# Side-chain swaps in a minibinder for a Sphingomonas XRE family regulator

The binder covers a surface of helices and loops on an XRE family transcriptional regulator from Sphingomonas, where aromatic and aliphatic side chains lie among charged ones. Every structure and binding outcome here comes from computation, and none from measurement.

Target: MPNEGARRLAWWLCEQPRDAMKRLASTLRIEPTTIERWISGDIEPGAEVSYAVSLFTQHAVVTSDWRSPPESGWFDRPAPRTYRKAA

Starting binder, 93 residues: MEIDIKGFPDYIDKEELLKLLEKIVEKLKKLGYKAEVEDFTKPDEPYYIFAVAILKGEKWNLFKVFYDEGLTIEVISNKSFKEAEEVLKEVLS

Predicted starting complex, target first:
């Protein structure tokens, strides 16, 4: 995983019912391939888009994650963010 | 990206699907991958959601496995694992 944001978004997409990638892309008015590039590390989302991803994922992915190294091994499922009330 | 699975049964219960995914994991381990299944299915939902996570070196895939009156497999990866896709197709078809 290129960063914690990519790690958390990839696992978050696996947890969702069908079409989560398409719904996120539609909400952000971007192509799904842009999201794939965030996950691969080819590009990073900008500040406004990172905030929108944070809202869309109900803070499973937060804006600082994109600038953070992966918290654990790239194979491991991220621990839930359980201390936030709005989660 | 989606993986086409042909000939999947009209009905499968969660434990049968999990057994197929575990078989996939065991086959991939014999081929030198690290592999595991994660179960995201919620007890009060009518569908099943799993992920099969695989790793070999620095290359990885997450296969999102979604079952709701039909099987859907989506691939999240930093690199293609054609060998792993063939194992999924072999076991699930």
């Amino acid at each position: 995983m290129p960063n914690e944001g990519a790690r958390r978004l990839a696992w978050w997409l696996c947890e969702q019912p069908r079409d989560a990638m398409k719904r996120l892309a539609s909400t952000l008015r971007i192509e799904p391939t842009t999201i794939e590039r965030w996950i691969s590390g080819d590009i990073e989302p900008g500040a406004e888009v990172s905030y929108a991803v944070s809202l869309f994922t109900q803070h499973a992915v937060v804006t600082s994650d994109w600038r953070s190294p992966p918290e654990s091994g790239w194979f491991d499922r991220p621990a839930p963010r359980t201390y936030r009330k709005a989660a | 990206m989606e993986i086409d699975i042909k000939g999947f049964p009209d009905y499968i219960d969660k434990e049968e699907l999990l057994k197929l995914l575990e078989k996939i994991v065991e086959k991939l381990k014999k081929l030198g991958y690290k592999a595991e299944v994660e179960d995201f299915t919620k007890p009060d939902e009518p569908y099943y959601i799993f992920a099969v996570a695989i790793l070999k070196g620095e290359k990885w895939n997450l296969f999102k496995v979604f079952y709701d009156e039909g099987l859907t497999i989506e691939v999240i990866s930093n690199k293609s694992f054609k060998e792993a896709e063939e194992v999924l197709k072999e076991v699930l078809s």

Swaps are made in the binder. Each round is compared with the reference, the best design up to that point.

## p.Asn78Tyr

With p.Asn78Tyr, predicted affinity rises. The binder's loop asparagine has no persistent contact, whereas tyrosine lies against target Glu36, Arg37 and Ser40, probably because its ring reaches farther. The backbone of binder Met1 also gains a hydrogen bond to target Glu36. This variant becomes the reference.

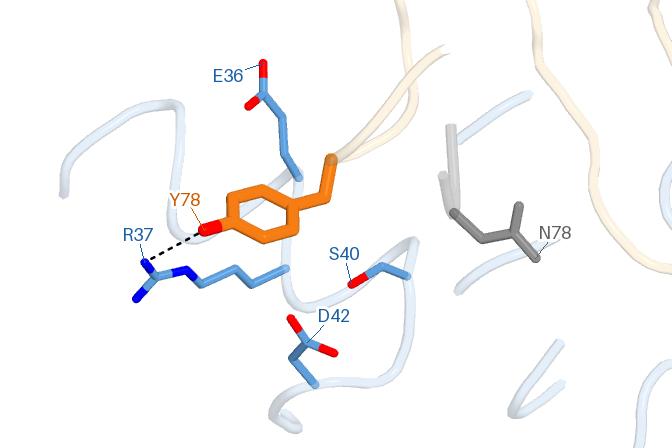
p.Asn78Tyr near target Glu36, Arg37 and Ser40, with the old side chain gray, the new one orange and target residues blue. Throughout, dashed lines are the polar contacts of just the one model drawn; the text counts only contacts that most of the models share.

## p.Lys34Tyr

Predicted binding is unchanged by p.Lys34Tyr. At this first-strand position, both side chains rest on target Phe75, suggesting that lysine's hydrocarbon stem serves as well as a ring. Lysine stays.

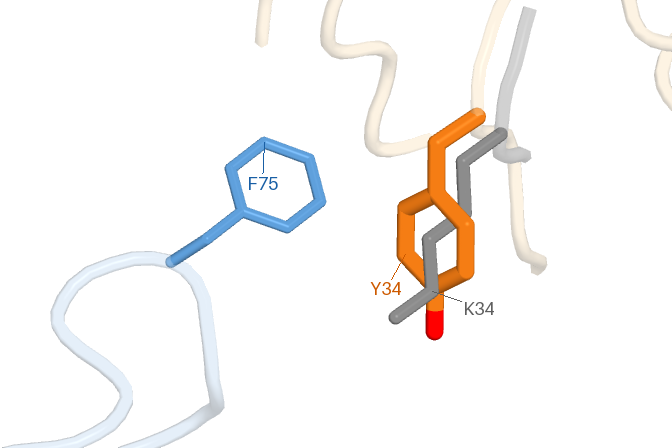
p.Lys34Tyr beside target Phe75.

## p.Glu36Tyr

The swap p.Glu36Tyr is computed to be favorable. Glutamate on the binder's first strand meets only target Phe75. Tyrosine adds packing against target Trp11 and hydrogen bonds to the backbone of target Phe75 and Arg77, while binder Glu38 regains its starting salt bridge with Arg77. A ring tipped with a hydroxyl appears well matched to aromatic surface bordered by exposed backbone. The swap is kept.

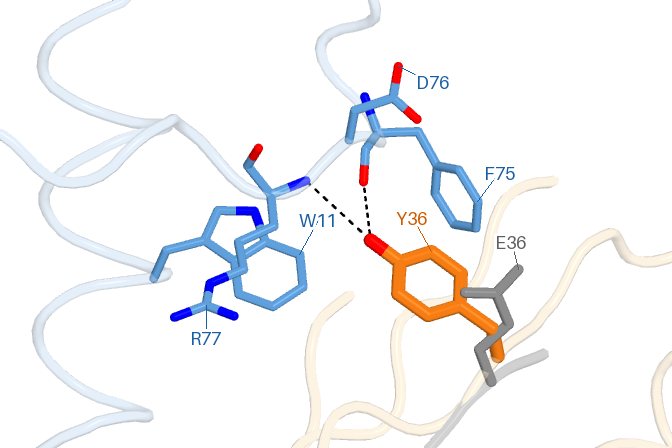
p.Glu36Tyr with target Trp11, Phe75, Asp76 and Arg77.

## p.Lys64Leu

Predicted affinity falls sharply with p.Lys64Leu. From the third strand, lysine lies across target Cys14 and hydrogen bonds to the backbone of target Leu13 and Gln16, near a helix end. Leucine cannot make these side-chain bonds, which plausibly explains why the variant has no reliable binding pose. The reference stands.

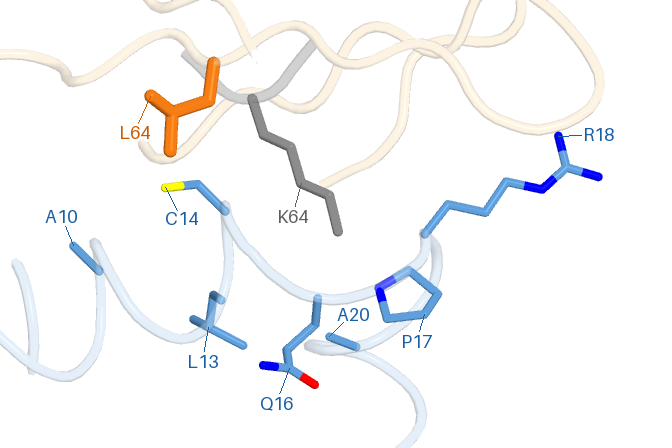
p.Lys64Leu near target Leu13, Cys14 and Gln16.

## p.Ala35Leu

For p.Ala35Leu, predicted binding is greatly reduced. This first-strand alanine only grazes target Phe75, and the leucine variant cannot be placed confidently on the target. So small a contact does not explain the loss, although the larger side chain may disturb the binder's own packing. Alanine is retained.

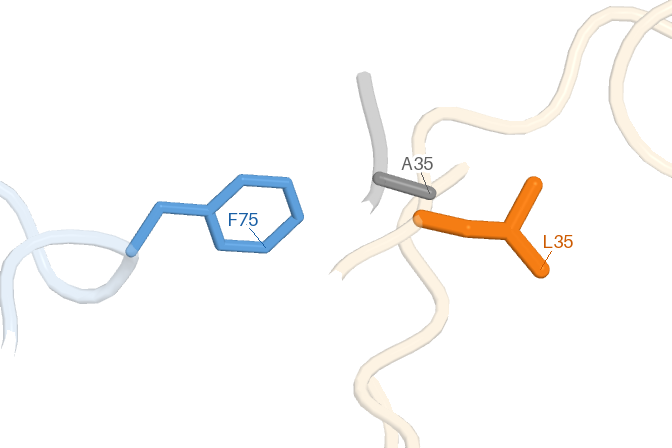
p.Ala35Leu near target Phe75.

## p.Ile54Val

The swap p.Ile54Val leaves predicted affinity about level. Either second-strand residue just brushes target Phe75. Binder Met1 and Tyr78 lose contact with target Glu36 at no evident cost. The reference does not change.

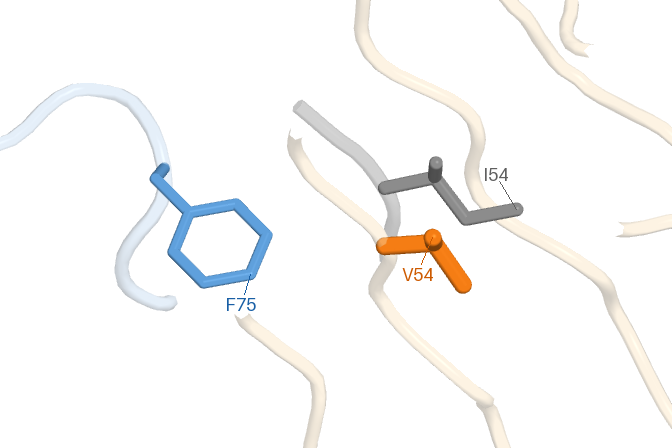
p.Ile54Val near target Phe75.

## p.Ile49Leu

Predicted affinity is higher with p.Ile49Leu. On the second strand, isoleucine touches target Pro17, whereas leucine sits against target Glu15 and Gln16. Branching farther from the backbone may fit the nonpolar stems of those residues better. Although binder Tyr78 loses its packing on target Glu36, the variant is the new reference.

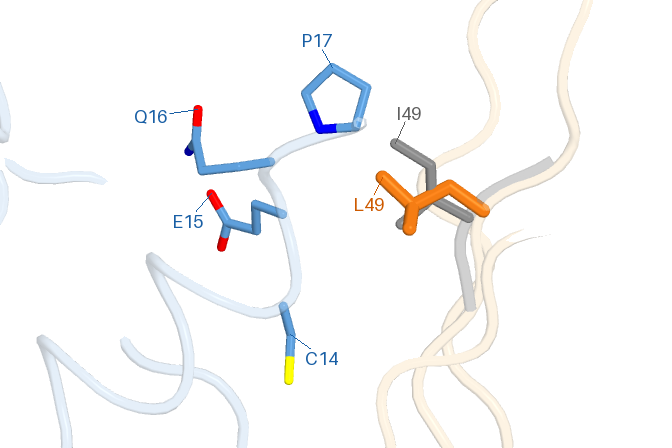
p.Ile49Leu with target Glu15, Gln16 and Pro17.

## p.Asp10Lys

With p.Asp10Lys, predicted binding is essentially the same. Neither residue in this binder loop holds a contact with the target, so the charge reversal probably lies too far away to matter. It is not adopted.

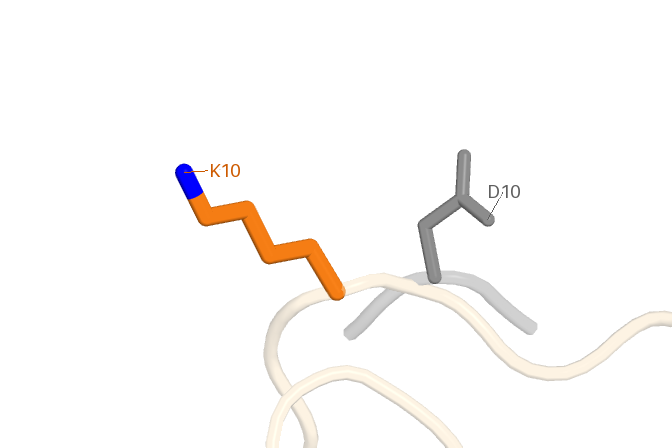
p.Asp10Lys, with no target residue close enough to be drawn.

## p.Leu55Ala

The swap p.Leu55Ala is computed to be neutral. Leucine on the second strand contacts target Phe75, and alanine contacts both Trp74 and Phe75. A methyl group seems sufficient against these rings, but offers no advantage, and leucine remains.

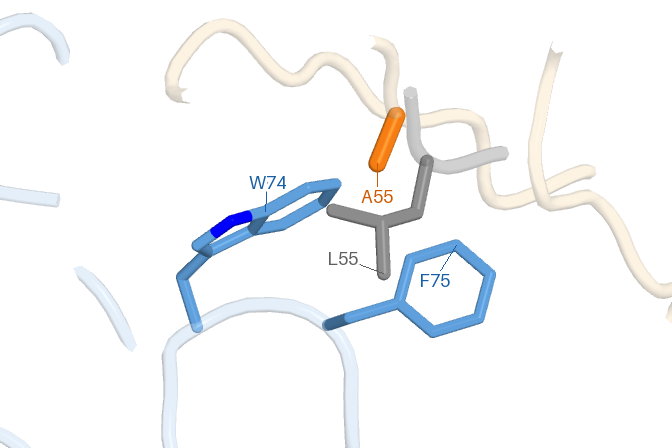
p.Leu55Ala beside target Trp74 and Phe75.

## p.Phe40Ile/p.Ile76Leu/p.Tyr78His

Predicted binding is improved by p.Phe40Ile/p.Ile76Leu/p.Tyr78His. All three positions lie in binder loops. Ile40 keeps phenylalanine's contacts with target Cys14, Glu15 and Arg77 but gives up Trp11, which binder Ala51 now touches. Leu76 covers target Ala10, Leu13 and Cys14, as isoleucine does.

Where Tyr78 rests on target Ser40, His78 lies against target Glu36 and Arg37 and forms a backbone-to-backbone hydrogen bond with that glutamate. The smaller ring may allow a closer approach, but this round cannot apportion the gain. All three swaps carry forward.

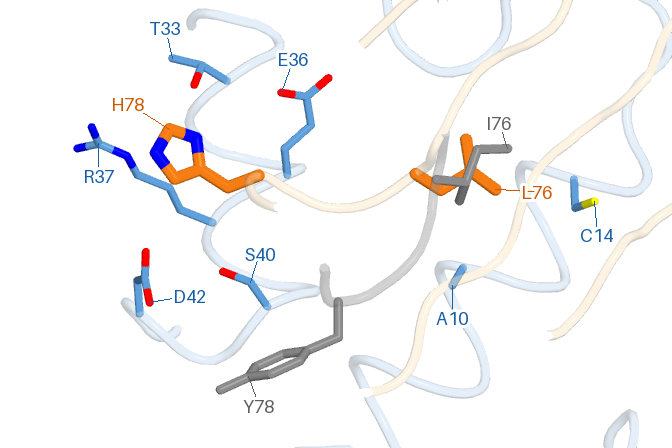
p.Ile76Leu and p.Tyr78His with target Ala10, Cys14, Glu36, Arg37 and Ser40.

## p.Glu38Pro/p.Leu49Val/p.Ser77Gly

The combination p.Glu38Pro/p.Leu49Val/p.Ser77Gly is computed to be strongly unfavorable. In the reference, binder Glu38 pairs with target Arg77, Leu49 touches target Glu15, and loop residue Ser77 skims target Glu36, Ile39 and Ser40. The variant yields no dependable pose. Proline removes a charge and may distort the first strand, valine shortens reach, and glycine may loosen the loop, but their effects cannot be separated. None is kept.

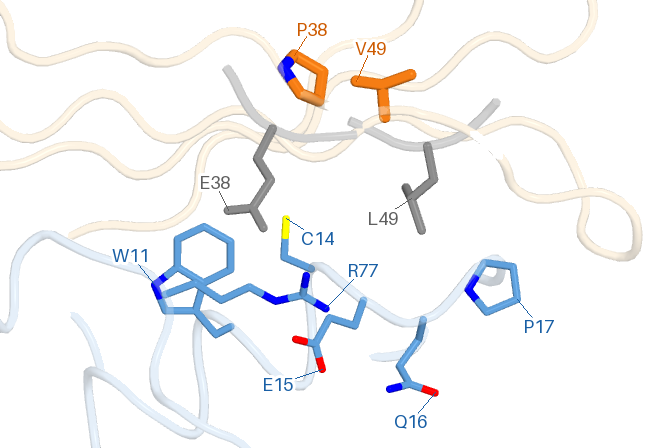
p.Leu49Val and p.Glu38Pro on the earlier pose, near target Trp11, Glu15 and Arg77.

## p.Glu38Asn

Predicted affinity is much lower with p.Glu38Asn. The binder's glutamate forms a salt bridge with target Arg77, whereas the shorter, neutral asparagine merely grazes target Trp11. Binder Ile40 also loses Arg77, suggesting that the charge pair holds the arginine in place for packing. Glutamate stays.

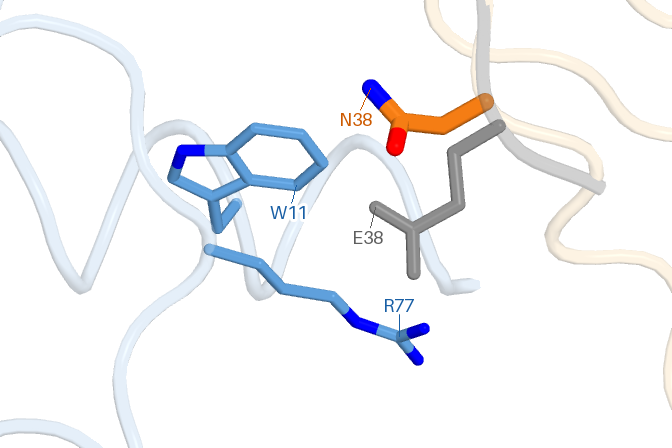
p.Glu38Asn with target Trp11 and Arg77.

## p.Leu76Ile

Reverting with p.Leu76Ile lowers predicted affinity. Isoleucine keeps target Ala10 and Leu13 but loses Cys14, and binder Lys64 loses its hydrogen bond to the Leu13 backbone. Contacts gained elsewhere, with target Ile39 and Ser40, apparently do not compensate. This isolates one of the earlier combined swaps: in the present background, leucine's shape seems to suit the helix better, and it is retained.

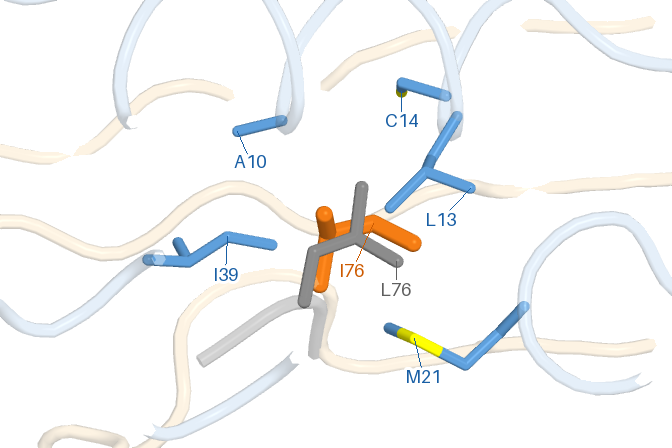
p.Leu76Ile against target Ala10, Leu13 and Cys14.

## p.Glu74Tyr

With p.Glu74Tyr, predicted binding is reduced. Glutamate on the fourth strand makes only a glancing contact with target Met21, while tyrosine packs against target Arg18 and Asp19. Binder Glu2 also comes near the like-charged Asp19, so repulsion may outweigh the added packing. The swap is dropped.

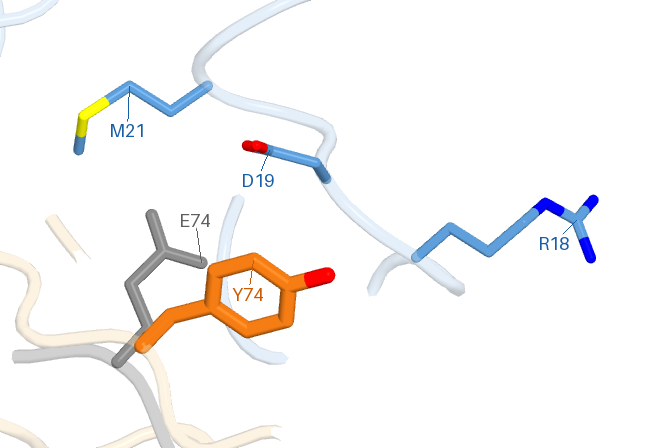
p.Glu74Tyr near target Arg18, Asp19 and Met21.

## p.Tyr36Trp

Predicted affinity falls steeply with p.Tyr36Trp. The binder's tyrosine contacts target Trp11, Phe75 and Asp76 and hydrogen bonds to the backbone of Phe75 and Arg77. Tryptophan keeps only the Phe75 packing, and binder Lys34 loses that ring. Aromatic character alone seems insufficient, since tryptophan is bulkier and lacks the hydroxyl. Tyrosine remains.

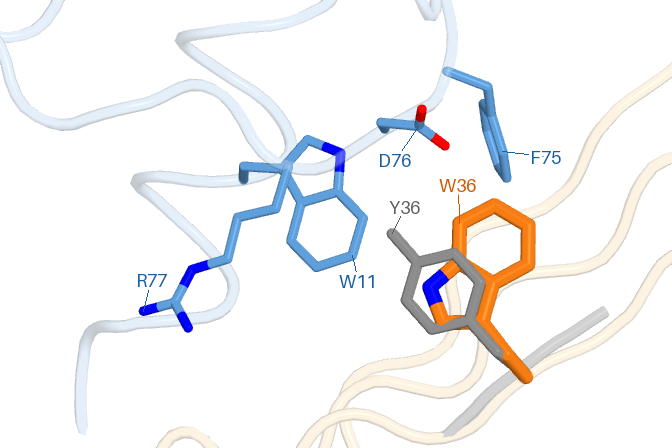
p.Tyr36Trp with target Trp11, Phe75, Asp76 and Arg77.

## p.Ala53Thr

The swap p.Ala53Thr is computed to be unfavorable. Both second-strand residues touch target Phe75, but with threonine, binder Tyr36 loses target Trp11 and its bond to the Arg77 backbone, and binder Lys34 loses Phe75. The branched side chain probably crowds its neighbors. Alanine is kept.

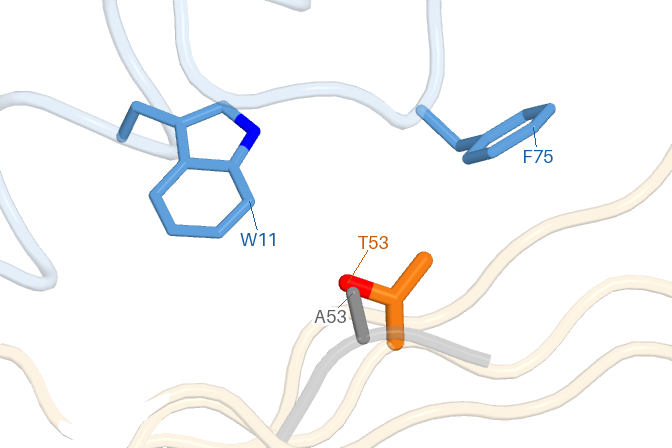
p.Ala53Thr near target Trp11 and Phe75.

## Final design

The best design carries p.Glu36Tyr/p.Phe40Ile/p.Ile49Leu/p.Ile76Leu/p.Asn78His. Its predicted affinity is far higher than that of the starting binder, and its interface is modelled with confidence.

Final binder: MEIDIKGFPDYIDKEELLKLLEKIVEKLKKLGYKAYVEDITKPDEPYYLFAVAILKGEKWNLFKVFYDEGLTIEVLSHKSFKEAEEVLKEVLS

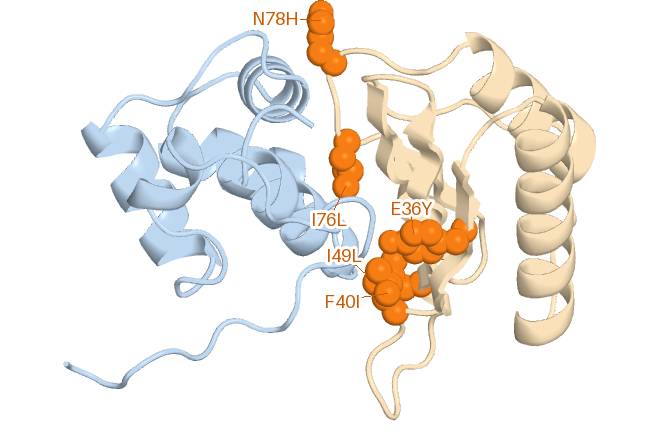
The final complex, with the target pale blue, the binder pale orange and side chains that differ from the start as orange spheres.

## What this target wants from a binder

The predictions favor nonpolar packing held by well-placed polar groups. Binder position 36 calls for tyrosine, which spans target Trp11 and Phe75 and bonds to nearby backbone. Position 38 calls for glutamate opposite target Arg77, and position 64 for lysine reaching the backbone around target Leu13 and Gln16.

Leucine is preferred to isoleucine at binder position 49, beside target Glu15, and at 76, over target Ala10, Leu13 and Cys14. A ring at 78 appears useful near target Glu36 and Arg37, though His78 and Ile40 are supported only in combination. Binder Trp60 and Leu62 extend the nonpolar cover but are not varied.

The predictions argue against enlarging binder Ala35 or Ala53, placing tryptophan at 36 or tyrosine at 74, and removing the charged groups at 38 or 64. Binder positions 10, 34, 54 and 55 tolerate the swaps tried, with no predicted gain.